A lone phenylalanine was the only aromatic side chain in this site on a bacterial ABATE domain-containing protein. It lay along an alanine-rich helix, with arginines, acidic residues and a loop nearby. The binder was a 112-residue nanobody, numbered here sequentially along its chain. All structures and binding outcomes below came from structure prediction, and none was measured.

Target sequence: MNRTAKPPGGTLLVAPRRDLCLDFANTVSYRGGDPQESLHDFGELVRWCAANALLTADGCERALRWSDQHPEQAAAVFADAIAIREASYRIFFAIAARRVAEPRAVAVVNRALAAAPARRLLVRGNKGFGWQIDRDGFSAPALLAPVLWSAGDLMVSPDTIRLRHCSNQLCLWLFLDDSKNGSRRWCSMQACGNRAKAHRHYLRTRTA

Starting nanobody: EVQLVESGGGLVQAGGSLRLSCVASGIIIDGYPIAWYRQPPGNERDWVATIYNKLKIYADSVKGRFTVSRDNAKNTLYLQMNSLEPEDTATYYCWDYDSAIWGQGTLVTVSS

Backbone model:
């Protein structure tokens, strides 16, 4: 009689939102200007995962302890996650710009999907059904499985018609245009939309 | 055809230095993540360092001794190895994450 061993990376119930993959790609801001990195090491990656419900609080603590015990492996996992993020951004930026995604970038995502835990077990949770995943460890595909599923679901969806990058050339933030008539051109009016309006008004008042 | 060609390996005394090169053809390395790995004799390949734009990530065993860099005009990745130790003895490979292509490797032997 075998008792099922608890997976080292934990068990998670997830229902990833369609734009989760864009949130990961957007962990670098101002990509057209002076890019600002949000994720500098494995610990910050793991905390980002926990903040986005890719890890439970206990799973996050286990990942951080594991990284203290295996710092070289954790750094290699972080490097892999950055490679996945950058390939994902290039795909989504191409789609948003109405260009063909690079086959090499798609290949990165496909290899990561193949290495990720399978999406095969539905479980009823408090907020409806979710996918149960068991992680064998803390590899980048294991940590990012819900992100990779979100990317695949988005890429095959008609929702790609709503995928945009911010019109501010310094920003280039990725978003799904949720406006009624498909007219949204900035990541937010508070950040880039109002800045563009204020600058245009400023130029008008100074021309004489 | 995509190729990665490593060079600069050789025999060096402990405490010495070497600079490895990886020339890429058929792909552009500027703006893409690319890595150094090494395979000690009789062992599996171990990750050494990754470069992506300004981000440089190192294995703890080489941090402070090795520096990864690139020359975009020459489409070449570099690994500067200082304070070499016998345990750094390995065949060193470059790896392109996007294409999943390995170079053929360059042997580094560090003698006591």
């Amino acid at each position: 009689m075998n008792r099922t061993a608890k997976p080292p990376g934990g068990t998670l119930l997830v229902a990833p939102r369609r734009d989760l993959c864009l949130d990961f790609a957007n962990t670098v801001s101002y990509r057209g200007g002076d890019p600002q990195e949000s994720l500098h090491d494995f610990g910050e990656l793991v905390r980002w995962c926990a903040a986005n419900a890719l890890l439970t609080a206990d799973g996050c603590e286990r990942a951080l302890r594991w990284s203290d015990q295996h710092p070289e492996q954790a750094a290699a996992v972080f490097a892999d996650a950055i490679a996945i993020r950058e390939a994902s951004y290039r795909i989504f930026f191409a789609i948003a710009a109405r260009r063909v995604a690079e086959p090499r970038a798609v290949a990165v995502v496909n290899r990561a999907l193949a290495a990720a835990p399978a999406r095969r077990l539905l479980v009823r949770g408090n907020k409806g059904f979710g996918w149960q995943i068991d992680r064998d460890g803390f590899s980048a595909p294991a940590l990012l499985a819900p992100v990779l599923w979100s990317a695949g679901d988005l890429m095959v969806s008609p929702d790609t018609i709503r995928l945009r990058h911010c019109s501010n050339q310094l920003c280039l933030w990725l978003f799904l245009d949720d406006s009624k008539n498909g007219s949204r051109r900035w990541c937010s009016m508070q950040a880039c939309g109002n800045r563009a309006k204020a600058h245009r008004h400023y130029l008008r008042t100074r021309t004489a | 055809e995509v190729q990665l060609v490593e060079s600069g390996g050789g025999l060096v005394q402990a405490g010495g230095s070497l600079r490895l090169s990886c020339v890429a053809s058929g792909i552009i390395i500027d703006g893409y993540p690319i890595a150094w790995y090494r395979q000690p004799p009789g062992n599996e390949r171990d990750w050494v360092a990754t470069i992506y734009n300004k981000l440089k990530i190192y294995a703890d065993s080489v941090k402070g001794r090795f520096t990864v860099s690139r020359d975009n005009a020459k489409n070449t990745l570099y690994l500067q190895m200082n304070s070499l130790e016998p345990e750094d003895t390995a065949t060193y490979y470059c790896w392109d994450y996007d294409s999943a292509i390995w170079g053929q490797g360059t042997l580094v032997t560090v003698s006591s």

In the starting model, the nanobody's framework and CDR2 covered the target helix around Phe78, while CDR1 and CDR3 reached the target's Arg90, Glu102 and Arg111. Each variant was made from, and compared with, the best design so far, called the incumbent.

The first variant changed aspartate 98 to glutamate in CDR3. The aspartate formed a salt bridge with the target's Arg90, touched Val108, made a backbone hydrogen bond with Arg111 and sat near the like-charged Glu102. The interface was predicted to bind far worse. The nanobody could not be placed reliably on the target. Since the charge was unchanged, the extra methylene probably fitted poorly among these neighbours.

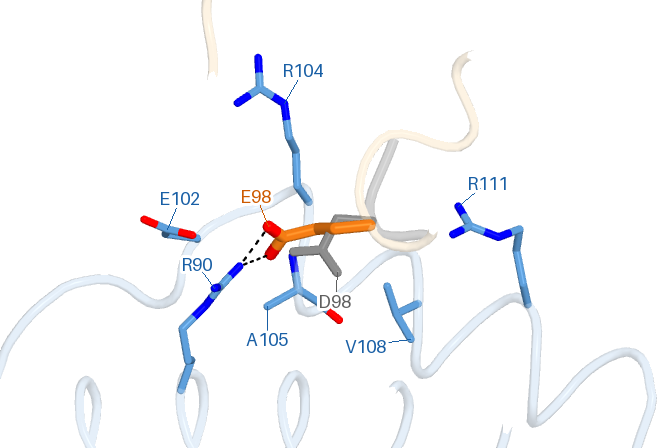
Aspartate 98 to glutamate near Arg90, Glu102 and Arg111, with the old side chain gray, the new one orange and target residues blue. In every panel, a dashed line is a polar contact in that particular model; the text goes by what most predictions agree on, which may be fewer bonds.

In CDR1, proline 33, which rested against the target's Ala83, was mutated to valine. Predicted binding was better than the incumbent's, and the mutation was carried forward. Valine reached the target's Ile82 and Glu86 as well as Ala83, suggesting that a small branched side chain covered more of the helix. Elsewhere, the binder's Tyr97 gained contact with the target's Asp80.

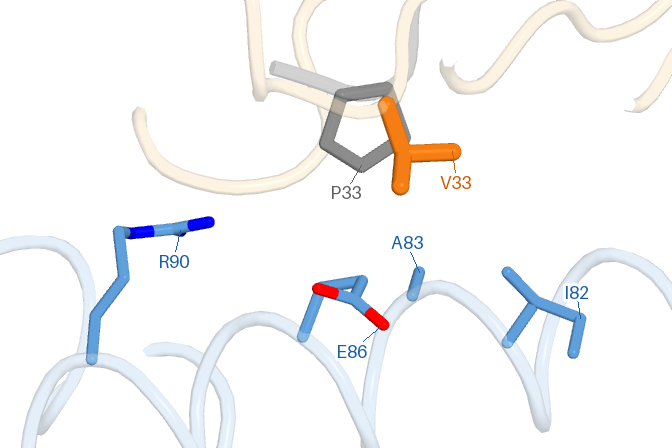
Proline 33 to valine, with target residues Ile82, Ala83 and Glu86.

One variant combined glycine 31 to glutamine in CDR1 with isoleucine 57 to methionine in CDR2. The glycine only grazed the target's Arg90, while the isoleucine lay against Ala75, Phe78 and Ala79. With both introduced, binding was expected to weaken greatly, and the pair was dropped. Gln31 made a backbone hydrogen bond with the target's Arg90, and Met57 kept Phe78 and Ala79 but lost Ala75. Either the loss of glycine's backbone freedom or methionine's looser fit could have been responsible.

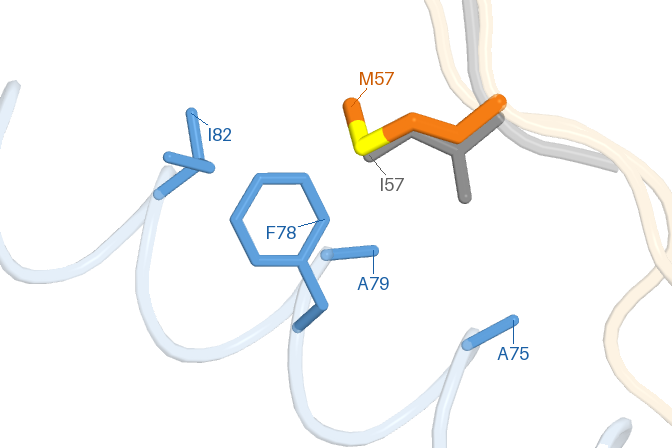
Isoleucine 57 to methionine, with target residues Ala75, Phe78 and Ala79.

Threonine 50 to leucine altered a CDR2 residue that touched the target's Ala79. With leucine in place, the modelled target was engaged better, and this variant became the incumbent. Leu50 reached both Ala79 and Ile82 on the target, and a larger nonpolar side chain plausibly suited that hydrophobic patch. The binder's Tyr52 also switched its hydrogen bond from the target's Arg31 to Glu37.

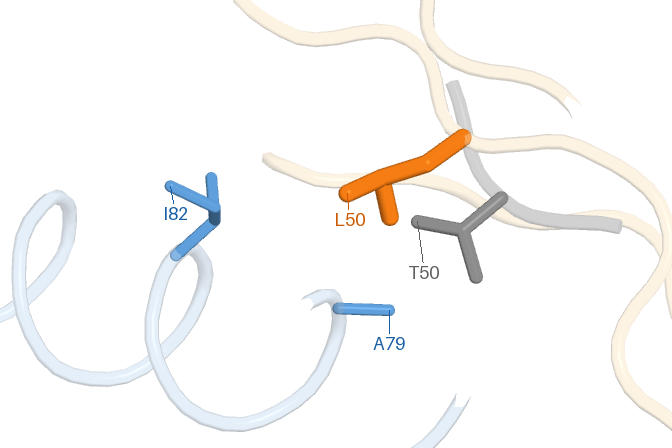
Threonine 50 to leucine, with target residues Ala79 and Ile82.

Tyrosine 52 of CDR2, which made that bond to the target's Glu37 and lay across Ile82 and Glu86, was then changed to glutamate. Computed binding dropped steeply. No dependable placement of the nanobody emerged. The mutation removed a ring and put a negative charge near two target glutamates, so lost packing and repulsion were both likely causes.

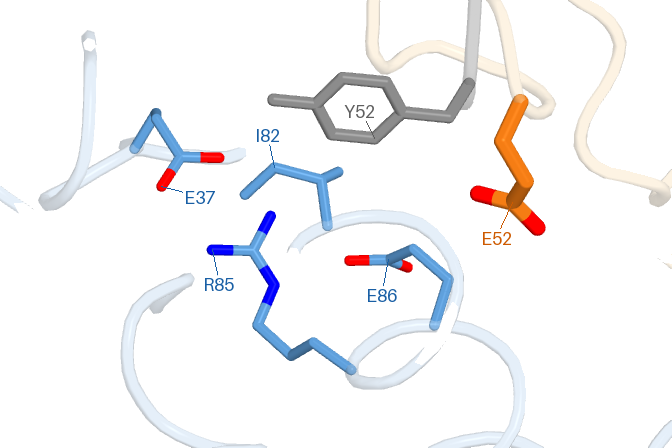
Tyrosine 52 to glutamate, with target residues Glu37, Ile82 and Glu86.

Valine 33 to phenylalanine revisited CDR1, where the valine now contacted the target's Ala83 and Glu86. Predicted affinity showed a large decline from the incumbent. The model settled on no convincing complex. Proline and valine had both been accommodated here, so the ring was probably too bulky for a position this close to the helix.

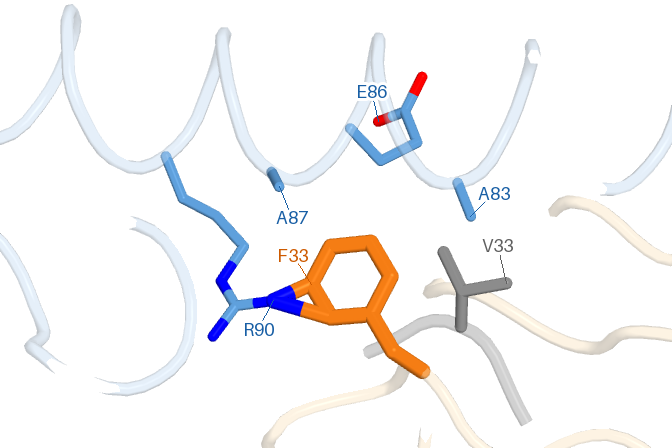
Valine 33 to phenylalanine, with target residues Ala83, Glu86 and Arg90.

Aspartate 98 to asparagine followed. The aspartate still paired with the target's Arg90 near Glu102, and contacted Arg104, Val108 and Arg111. This interface was predicted to bind worse, and the aspartate stayed. Asparagine preserved the contacts with Arg104, Val108 and Arg111 but gave up the salt bridge, which apparently mattered more than relief from Glu102's repulsion. Taken with the glutamate variant, this suggested that both charge and short length counted.

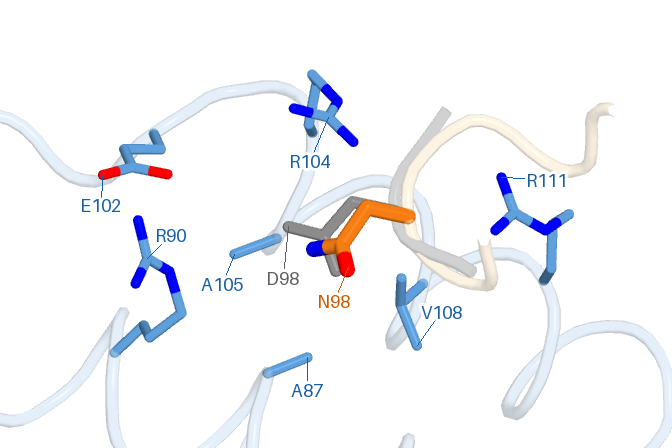
Aspartate 98 to asparagine, with target residues Arg90, Glu102, Arg104 and Val108.

Two CDR2 mutations came together, leucine 50 to methionine and tyrosine 52 to lysine. The leucine touched the target's Ala79 and Ile82, and the tyrosine engaged Glu37, Ile82 and Glu86. Modelled binding was far worse than the incumbent's, and neither was kept. Met50 retained both of leucine's partners, whereas Lys52 touched only Glu86 and formed no salt bridge. That pointed toward the missing tyrosine, although the two effects were not separated.

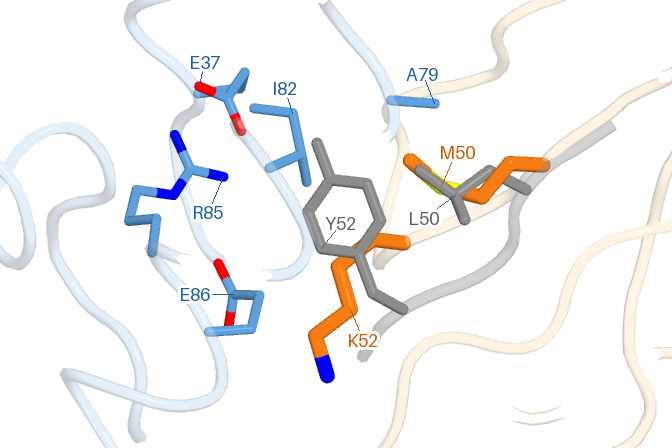
Leucine 50 to methionine and tyrosine 52 to lysine, with target residues Glu37, Ala79, Ile82 and Glu86.

Leucine 55 to lysine changed a CDR2 residue that only brushed Pro35 and Glu37 in the target's loop. With lysine introduced, binding was expected to weaken sharply. Lys55 hydrogen-bonded to the backbone of the target's Pro35, but the binder's Lys54 lost its contacts with Gly33 and Pro35 in that loop, and Leu50 lost the target's Ile82. A second adjacent lysine may have unsettled the way CDR2 sat.

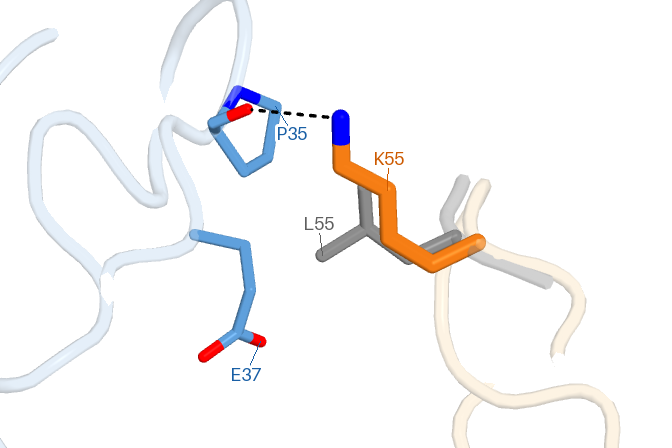
Leucine 55 to lysine, with target residues Pro35 and Glu37.

In CDR3, serine 99 had only a glancing contact with the target's Arg104 and was mutated to glutamate. The target was predicted to be engaged better, and the variant took over as incumbent. Glu99 lay against Arg104 and formed a salt bridge with it. That charge pairing was the likely gain, and it came despite the binder's Leu50 losing touch with the target's Ala79.

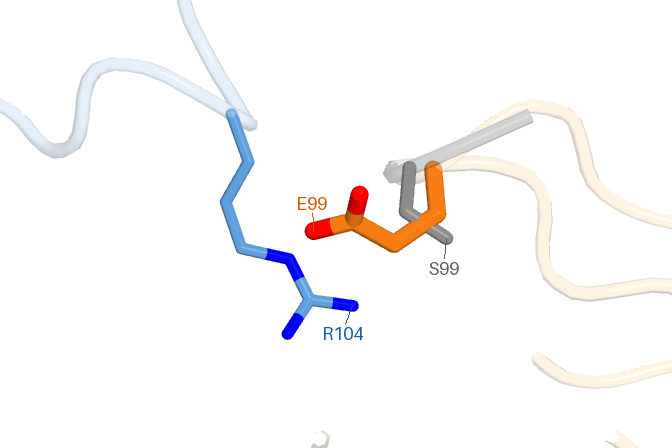
Serine 99 to glutamate, with target residue Arg104.

Tyrosine 52 to phenylalanine was paired with aspartate 96 to glutamate in CDR3. The tyrosine bonded to the target's Glu37 and covered Ile82 and Glu86, while the aspartate formed a salt bridge with Arg104. Computed binding fell a long way, and both original residues remained. Phe52 kept the packing but had no hydroxyl for Glu37, and Glu96 made no consistent target contact. The binder's Tyr32 also lost the target's Glu102. Any of these losses could have contributed.

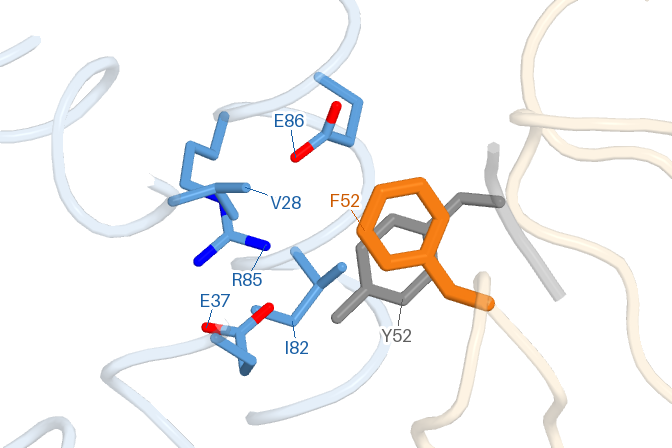
Tyrosine 52 to phenylalanine, with target residues Glu37, Ile82 and Glu86.

Tyrosine 97 to methionine replaced a CDR3 residue that lay against the target's Asp80 and Ala83 and made a backbone hydrogen bond with Arg111. Predicted affinity declined greatly. Methionine held only Ala83, and the binder's Val33 lost its own contact with that alanine. The broad, rigid ring had probably helped seat the loops on the helix.

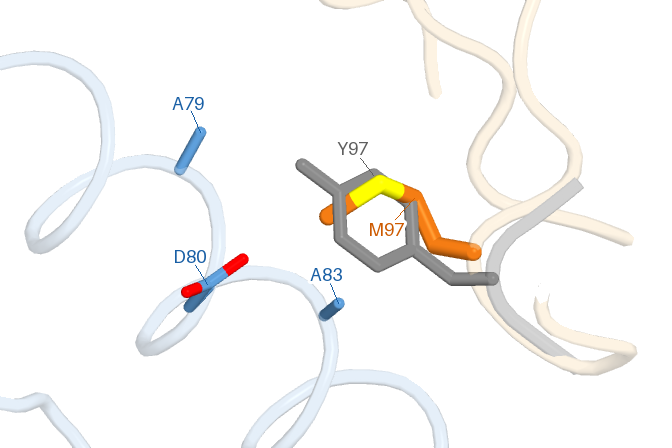
Tyrosine 97 to methionine, with target residues Ala79, Asp80 and Ala83.

Valine 33 to proline, a return to the starting residue, was combined with leucine 55 to phenylalanine. The valine touched the target's Ala83 and Glu86, and the leucine now touched Val28 and Pro35. The interface was predicted to bind better, and both mutations were carried forward. Pro33 kept valine's contacts, while Phe55 spread along the target's Pro35, Gln36 and Glu37. The binder's Leu50 also regained the target's Ala79. A ring lying along the loop was a plausible benefit, but neither mutation was tested alone on this incumbent.

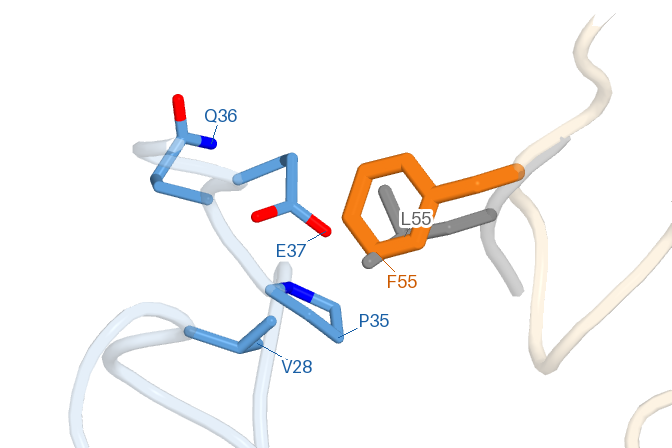
Leucine 55 to phenylalanine, with target residues Val28, Pro35, Gln36 and Glu37.

Tyrosine 97, by now spanning the target's Ala79, Asp80 and Ala83 while keeping its backbone bond with Arg111, was mutated to lysine. Modelled binding was far worse than the incumbent's. Lysine formed a salt bridge with Asp80 and retained the Arg111 bond, but lost both alanines. As with methionine, a flexible chain seemed unable to replace the ring's coverage, even with a complementary charge.

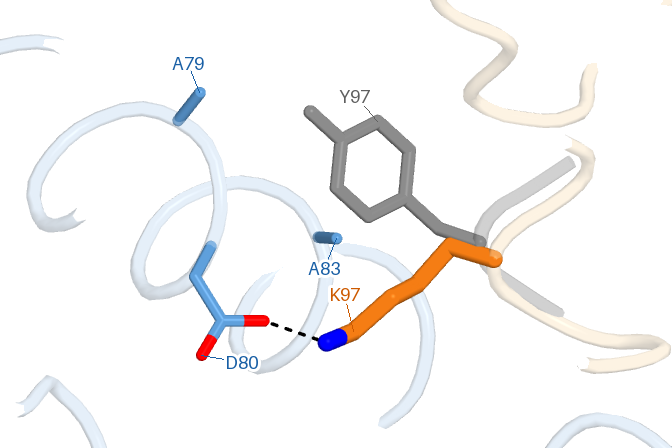
Tyrosine 97 to lysine, with target residues Ala79, Asp80 and Ala83.

Glutamate 99 to aspartate shortened a side chain that formed a salt bridge with the target's Arg104. Binding was expected to stay about the same, and the incumbent was retained. Aspartate made the same bridge, although the neighbouring Asp98 lost its own bridge to Arg104. Charge appeared to matter more than length at this position.

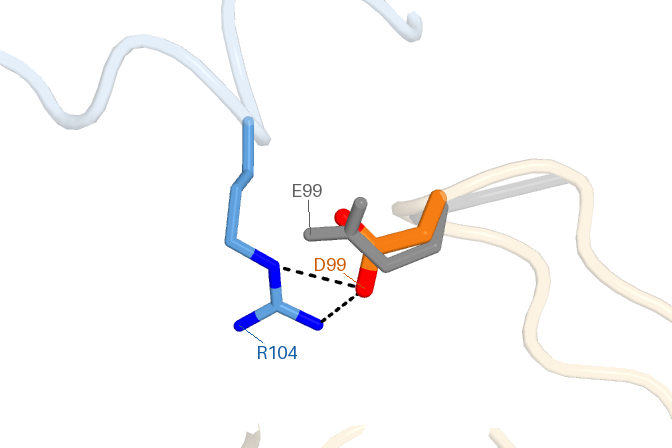
Glutamate 99 to aspartate, with target residue Arg104.

The best design overall carried threonine 50 to leucine, leucine 55 to phenylalanine and serine 99 to glutamate, with proline restored at position 33. It was predicted to bind far better than the starting nanobody, and its interface was modelled with confidence.

Final nanobody: EVQLVESGGGLVQAGGSLRLSCVASGIIIDGYPIAWYRQPPGNERDWVALIYNKFKIYADSVKGRFTVSRDNAKNTLYLQMNSLEPEDTATYYCWDYDEAIWGQGTLVTVSS

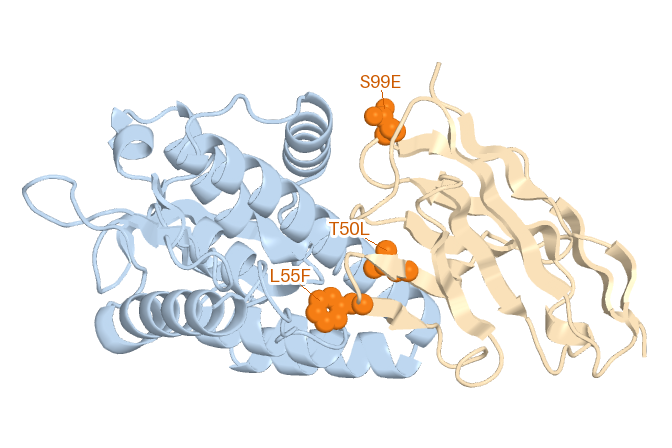
The whole final complex, with the target pale blue, the binder pale orange and side chains that differ from the start as orange spheres.

The predictions favored a binder that covered the target's helix with nonpolar side chains and met its arginines with acids. On the helix, that meant leucine at binder position 50 against Ala79 and Ile82, a small proline or valine at 33 against Ala83, and tyrosines at 52 and 97. Trp47 and Ile57 extended this cover over the target's Ala75, Ala76 and Phe78, though neither was varied alone. Phenylalanine at 55 was compatible with the target's loop around Pro35. In CDR3, Asp96, Asp98 and Glu99 clustered around the target's Arg104, with Asp98 also holding Arg90. Position 98 preferred aspartate specifically, whereas 99 accepted either acid.

The predictions argued against bulk at 33, lysine at 55, a longer or neutral residue at 98, and flexible or charged replacements for either tyrosine. A new salt bridge was favored where it was added to a weak contact, as at 99, but not where it cost an aromatic ring's packing, as at 97.